How does a helix hold on to a surface that is greasy in the middle and charged at the edges? The target, an acylphosphatase from Anaerosacchariphilus polymeriproducens, offers leucines, a phenylalanine and a cysteine bordered by glutamate, lysine and arginine. The binder is a 69-residue minibinder that meets it with two helices.

Target sequence: MFWGKFKDFLLIGKSETINLPIFSETKIIRKSISFEGQVQNVGFRMETKLLAEKLGLTGKAINLYDGTVFVELQGTQEKIDFLITCLYQVRRIEITNYTINDLPLVEDEVSFIIR

Starting binder: SDEDEYRIMVLMFMLAISTMQYQMEIAALGGAETPEERDEHQENIEMLKDEKERLARELQRVRRRKRRQ

Predicted structure:
């Protein structure tokens, strides 16, 4: 679905403009995030992908054998923080803890992938 | 408050995301080839409908609280 059709759909169904925070930061960083809790087999990786795509973040999400989901995100700190906040709104997902680490940038990354 | 305004932005964004997911599941249901696939998409549709309704109620609650403050 194209972004333009996404906005038109919302306007047809309800007269509300989606207001995002003002994202003023321009510095691009990369973070790894290990999510713990009820995070596997609940649509976590797909939810993260959708959020990342709409925020213009790139990276990846991987289920690990220890029951965690390992995520890498590249973009601004403000958008990464916003994405994490959004994940807490999903009732089927229960994040009990997460750990963030800095990573080197990945050049020419253009998408968010699920592995 | 600034916290309520931020919360409203989060809830509106997530309501939009869940609405998109809902429409994707409806489309996928139309293309399902087995009873198992149809049941899975129908379960997802109901779950997303409930999620959208919860987000909308929470958004309304925060908007009411903001107006009183």

All structures and binding changes here come from computer prediction, with nothing measured in the lab. Each step swaps binder residues in the working design, the best so far, and is judged against it.

Step 1. Verdict on Gln23→Ala with Glu51→Arg?

Result: Predicted to be detrimental. Position 23 has no steady contact either way. On helix 2, Glu51 grazes the target's Gln89–Arg92 stretch, whereas Arg51 forms a salt bridge with target Glu47. Binder Arg7 and Met14 lose hold of target Gln89, which may outweigh the new bridge.

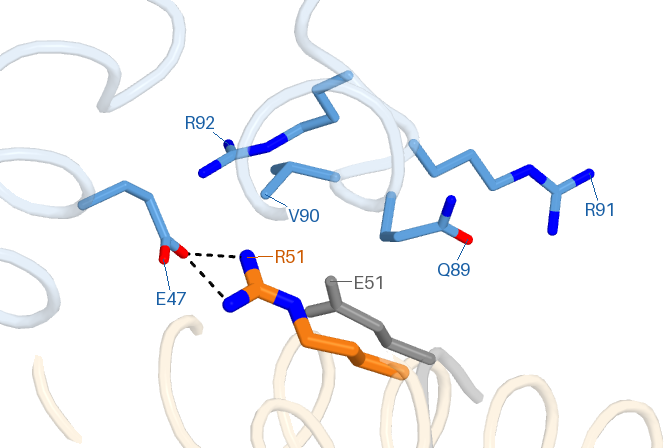
Glu51→Arg near target Glu47 and Arg92, with the old side chain gray, the new one orange and target residues blue. Each close-up shows one of several predicted models, with close polar atoms joined by dashes; the text goes by what most predictions agree on, which may be fewer bonds.

Step 2. What's the verdict on Met9→Asn?

Result: Favourable, with better predicted binding, so the swap is kept. Met9, on helix 1, lies against target Asn19, Leu20 and Pro21; Asn9 touches only Pro21. The binder shifts, bringing its Phe13 to target Ile18 and breaking its Arg63 bridge to target Glu16. The smaller side chain may let the helix settle better.

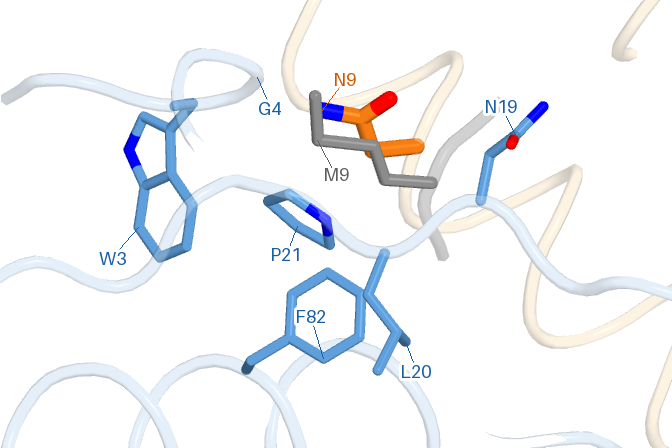
Met9→Asn beside target Asn19, Leu20 and Pro21.

Step 3. Is Glu51→His likely to help or harm binding?

Result: Likely neutral, and Glu51 stays. Histidine trades the glutamate's faint contacts for packing against target Met46 and Glu47 and a hydrogen bond to the latter. As the binder shifts, its Tyr6 and Val10 lose contacts, so gains and losses may cancel.

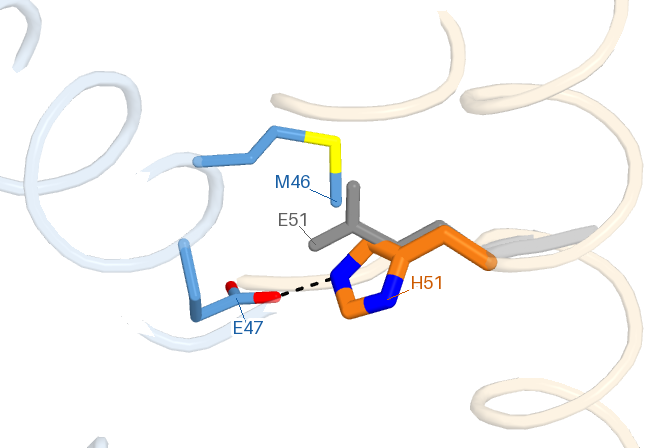
Glu51→His near target Met46 and Glu47, with the old binder laid onto the new pose.

Step 4. What happens when the binder carries Met14→Leu, Ile17→Val and Met20→Glu?

Result: Predicted binding deteriorates sharply. Along helix 1, Leu14 exchanges target Leu51 for Val90, while Val17 adds Leu51. Glu20 replaces methionine's packing on target Leu50 and Lys54 with a salt bridge to that lysine. The pose moves, and lost hydrophobic cover may matter, but no swap can be singled out.

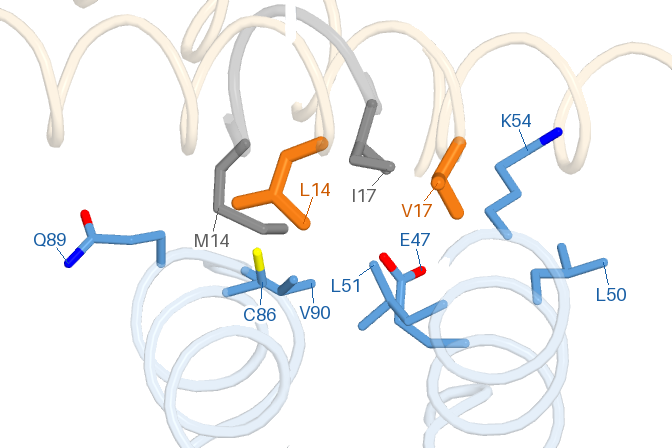
Met14→Leu and Ile17→Val among target Leu50, Leu51, Lys54, Cys86 and Val90.

Step 5. Does the Val10→Ser variant gain or lose affinity?

Result: It loses a great deal of predicted affinity. Val10 nestles against target Phe82, Thr85, Cys86 and Gln89; with serine, the binder cannot be placed reliably. A hydroxyl is probably costly to bury in this largely nonpolar spot.

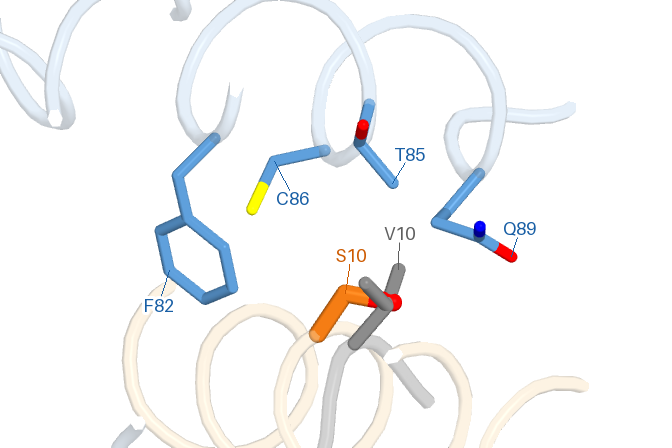
Val10→Ser by target Phe82, Thr85, Cys86 and Gln89.

Step 6. How do Arg7→Gln, Phe13→Leu and Met47→Phe affect complex formation?

Result: It is predicted to be strongly disfavoured. Beforehand, Arg7 brushes target Gln89, Met47 rests on target Arg92, and Phe13 fills the hydrophobic centre around target Leu20, Leu51, Leu55 and Phe82. The variant has no dependable pose, leaving the responsible swap unknown.

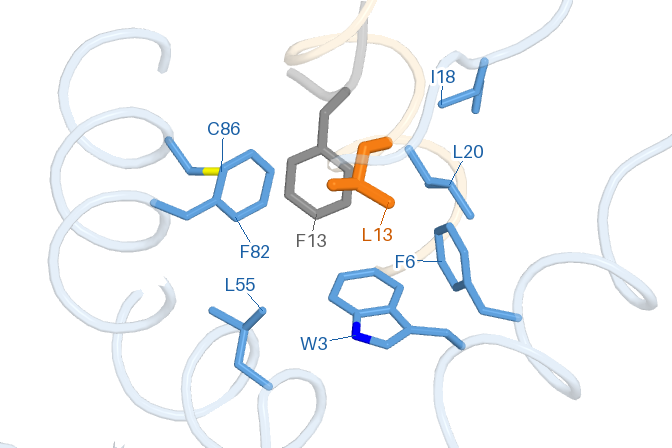
Phe13→Leu amid target Leu20, Leu55, Phe82 and Cys86.

Step 7. Verdict on Gln23→Ser, Glu51→Tyr and Arg54→Pro?

Result: Detrimental, by prediction. Position 23 still has no steady partner. Tyr51 hydrogen-bonds to target Glu47 and leans on Val90, but Pro54 gives up arginine's bond to the target Gln89 backbone and its contact with Arg91. Proline may also distort helix 2, and the pose changes.

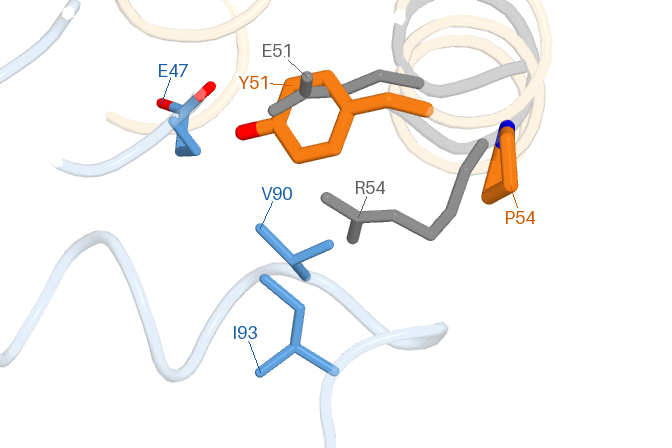
Glu51→Tyr and Arg54→Pro near target Glu47 and Val90, with the old binder laid onto the new pose.

Step 8. What's the verdict on Glu51→Asp with Arg67→Glu?

Result: Favourable: modelled binding improves, and both swaps enter the working design. Where glutamate only skims the target, the shorter Asp51 forms a salt bridge with target Arg92. That is the plausible cause, although Glu67, which like Arg67 has no steady contact, could contribute through overall charge.

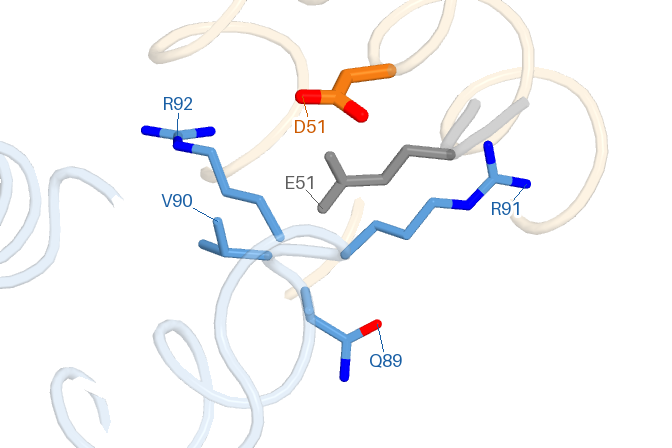
Glu51→Asp beside target Gln89, Val90, Arg91 and Arg92.

Step 9. Are Ile17→Lys and Arg54→Asn likely to help or harm binding?

Result: They likely harm it. Ile17 covers target Leu50, Leu51 and Lys54; Lys17 keeps only Leu51 and bridges to Glu47. Asn54 still touches target Arg91 but drops the backbone bond to Gln89. The binder shifts and its Phe13 leaves target Leu55, suggesting that the charge pair comes at the expense of core packing.

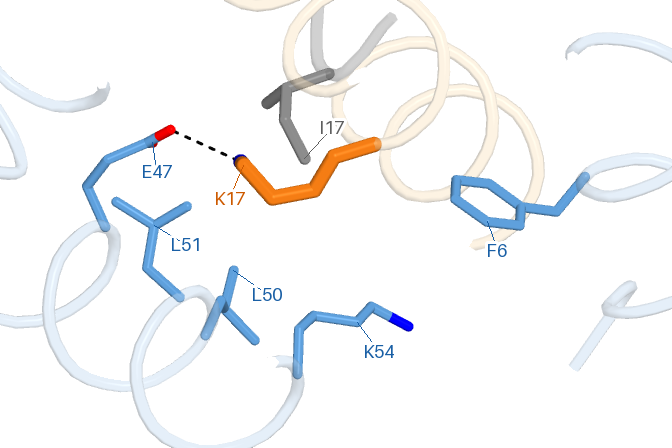
Ile17→Lys among target Glu47, Leu50, Leu51 and Lys54.

Step 10. What happens when the binder carries Phe13→Met and Met14→Ala?

Result: Binding probably deteriorates severely. The original pair together cover target Leu51, Cys86 and their neighbours, and the variant yields no trustworthy placement. Losing a ring and most of the adjacent side chain at once presumably leaves the centre underfilled.

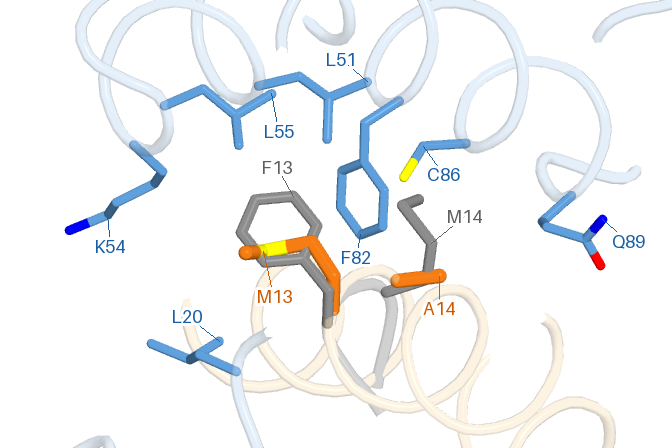
Phe13→Met and Met14→Ala by target Leu51, Phe82 and Cys86, with the variant laid onto the earlier pose.

Step 11. Does the variant with Val10→Ala, Met12→Gln and Arg54→Asp gain or lose affinity?

Result: It gains predicted affinity, and all three swaps are carried forward. Ala10 keeps valine's target partners except Gln89, suggesting that serine's trouble is polarity more than size. Met12 has no steady partner, but Gln12 hydrogen-bonds to the backbone of target Thr17 and Asn19 and touches Ile18. Asp54 forfeits the bond to target Gln89 yet removes a positive charge beside Arg91. The credit cannot be divided.

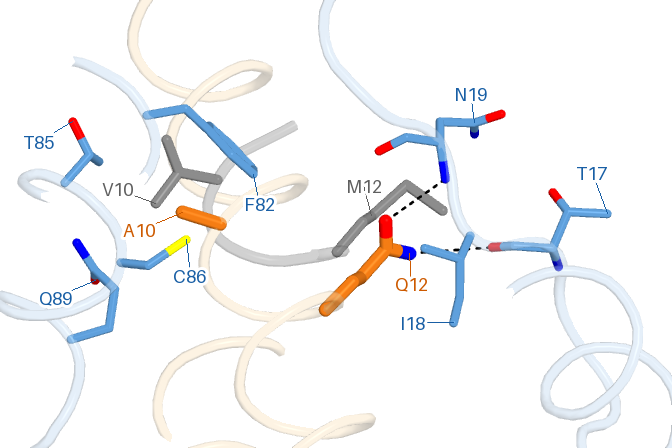
Val10→Ala and Met12→Gln with target Thr17, Ile18, Asn19, Phe82 and Cys86.

Step 12. How do Tyr6→Gln and Gln12→Tyr affect complex formation?

Result: It is predicted to be disfavoured. Tyr6, early in helix 1, lies on target Pro21, Phe82 and Thr85 and bonds to the Phe82 backbone; Gln6 scarcely reaches the surface. Tyr12 retains target Ile18 but loses glutamine's backbone bonds. Either loss could explain the decline.

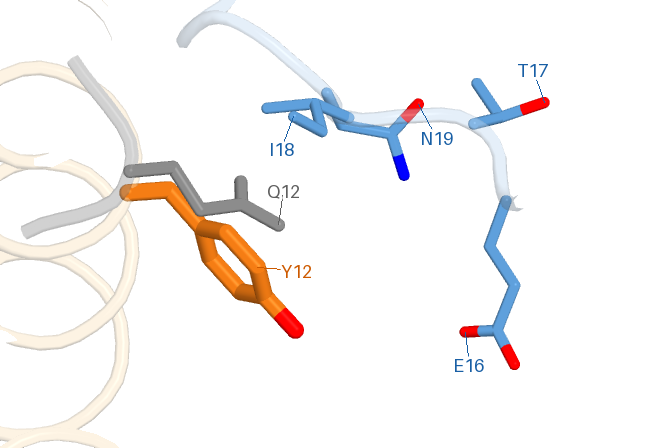
Gln12→Tyr along target Glu16, Thr17, Ile18 and Asn19.

Step 13. Verdict on Met20→Glu with Asp51→Ser?

Result: Expected to be detrimental. Glu20 again turns packing on target Lys54 into a salt bridge. Ser51 abandons target Arg92 for a hydrogen bond to Glu47. The pose shifts, and although binder Asp54 picks up Arg92, Asn9 loses target Leu20 and Pro21. The new polar contacts apparently fail to compensate.

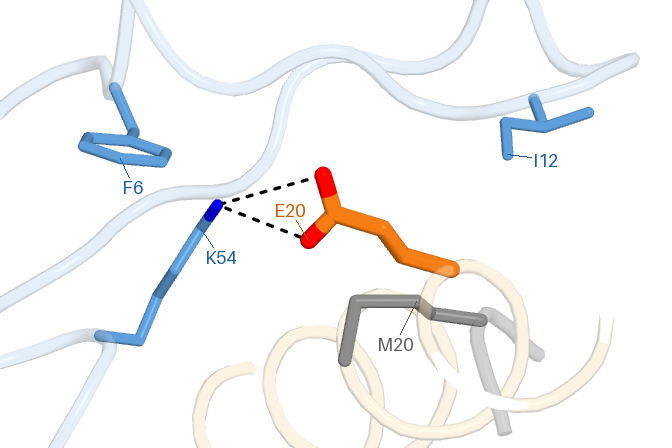
Met20→Glu near target Phe6, Ile12 and Lys54.

Step 14. What's the verdict on Ile17→Met with Thr19→Val?

Result: Neutral in the prediction, and neither swap is adopted. Met17 stays on target Leu50 and trades Lys54 for Leu51. Val19 reaches target Phe9, where threonine has no steady contact. These modest hydrophobic exchanges seem tolerated without adding much.

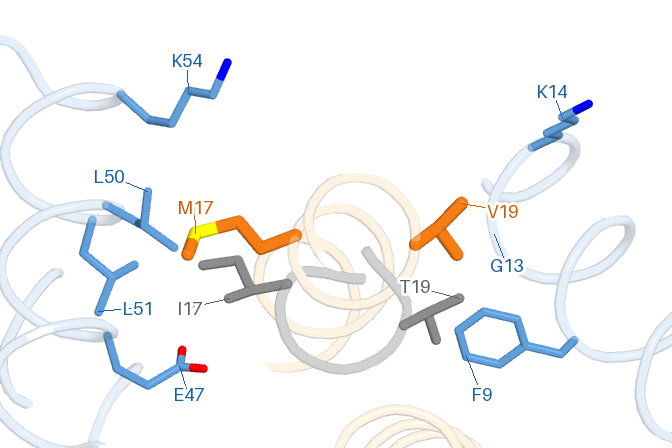
Ile17→Met and Thr19→Val with target Phe9, Leu50, Leu51 and Lys54.

Step 15. Are Tyr6→Phe and Ile17→Tyr likely to help or harm binding?

Result: They likely harm it badly. Phe6 lacks the hydroxyl for bonding to the target Phe82 backbone and slides from Pro21 toward Asp81. Tyr17 keeps target Leu50 but exchanges Lys54 for Ile18. Binder Asn9 loses target Asn19 through Pro21, perhaps because the bulky ring at 17 displaces the helix.

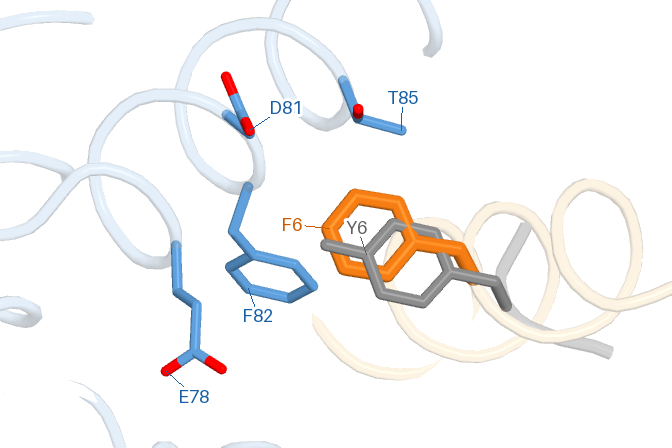
Tyr6→Phe by target Asp81, Phe82 and Thr85, with the old binder laid onto the new pose.

Step 16. What happens when the binder carries Met20→Gln and Gln21→Phe?

Result: Binding probably improves, and both swaps are kept. Gln20 only grazes the target Lys54 that methionine lies against. Gln21 touches just target Leu50, whereas Phe21 spreads over Gly43, Met46, Glu47 and Leu50, and binder Met24 also gains Met46. The enlarged hydrophobic patch is the likelier cause, even as binder Tyr6 loses its backbone bond.

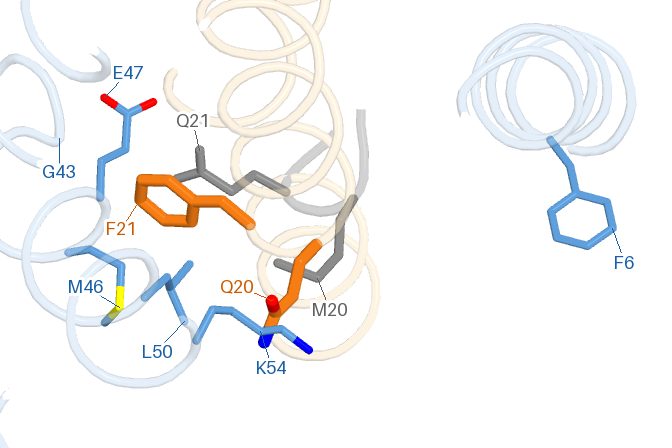
Gln21→Phe and Met20→Gln against target Gly43, Met46, Glu47, Leu50 and Lys54.

Step 17. Does the variant with Phe13→Leu and Met14→Leu gain or lose affinity?

Result: Neither; predicted affinity is about level, and the working design stands. Leu13 releases target Leu20 and Cys86 but gains Ile18, while Leu14 trades target Glu47 for Gln89. Both still cover target Leu51. Leucines can evidently fill the centre here, so Phe13→Leu alone may not explain step 6.

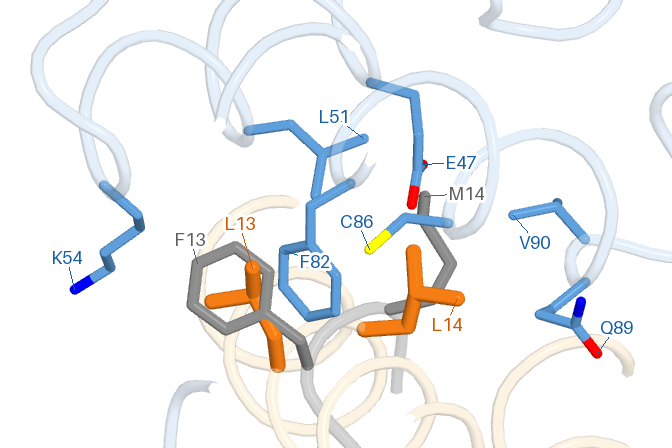
Phe13→Leu and Met14→Leu among target Leu51, Lys54, Phe82, Cys86 and Val90.

The best design overall comes from step 16, with a confidently modelled interface and far better predicted binding than the start. It carries Met9→Asn, Val10→Ala, Met12→Gln, Met20→Gln, Gln21→Phe, Glu51→Asp, Arg54→Asp and Arg67→Glu.

Final binder: SDEDEYRINALQFMLAISTQFYQMEIAALGGAETPEERDEHQENIEMLKDDKEDLARELQRVRRRKERQ

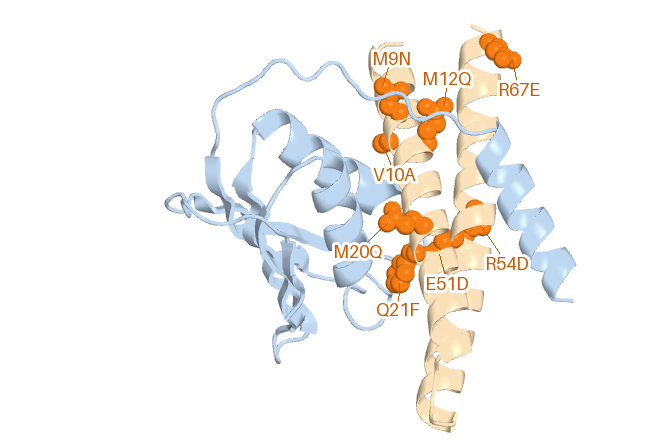
The whole final complex, with the target pale blue, the binder pale orange and side chains that differ from the start as orange spheres.

So what does this target want? The predictions favour a nonpolar face on helix 1: small at binder position 10, substantial at 13 and 14, aliphatic at 17, and phenylalanine at 21. Together these cover the target from Phe82 and Cys86 across Leu51 to Met46. At the rim, they favour Tyr6, Asn9 and Gln12 along the target's Thr17–Pro21 loop, and aspartates at binder positions 51 and 54 facing target Arg92 and Arg91, though most of these are tested only in combination.

They argue against serine at 10 and against shrinking 13 and 14 to methionine and alanine. More tentatively, they disfavour lysine or tyrosine at 17, glutamate at 20 and proline at 54. No variant that adds a salt bridge to target Glu47 or Lys54 improves predicted binding, so preserve the packing before reaching for those charges.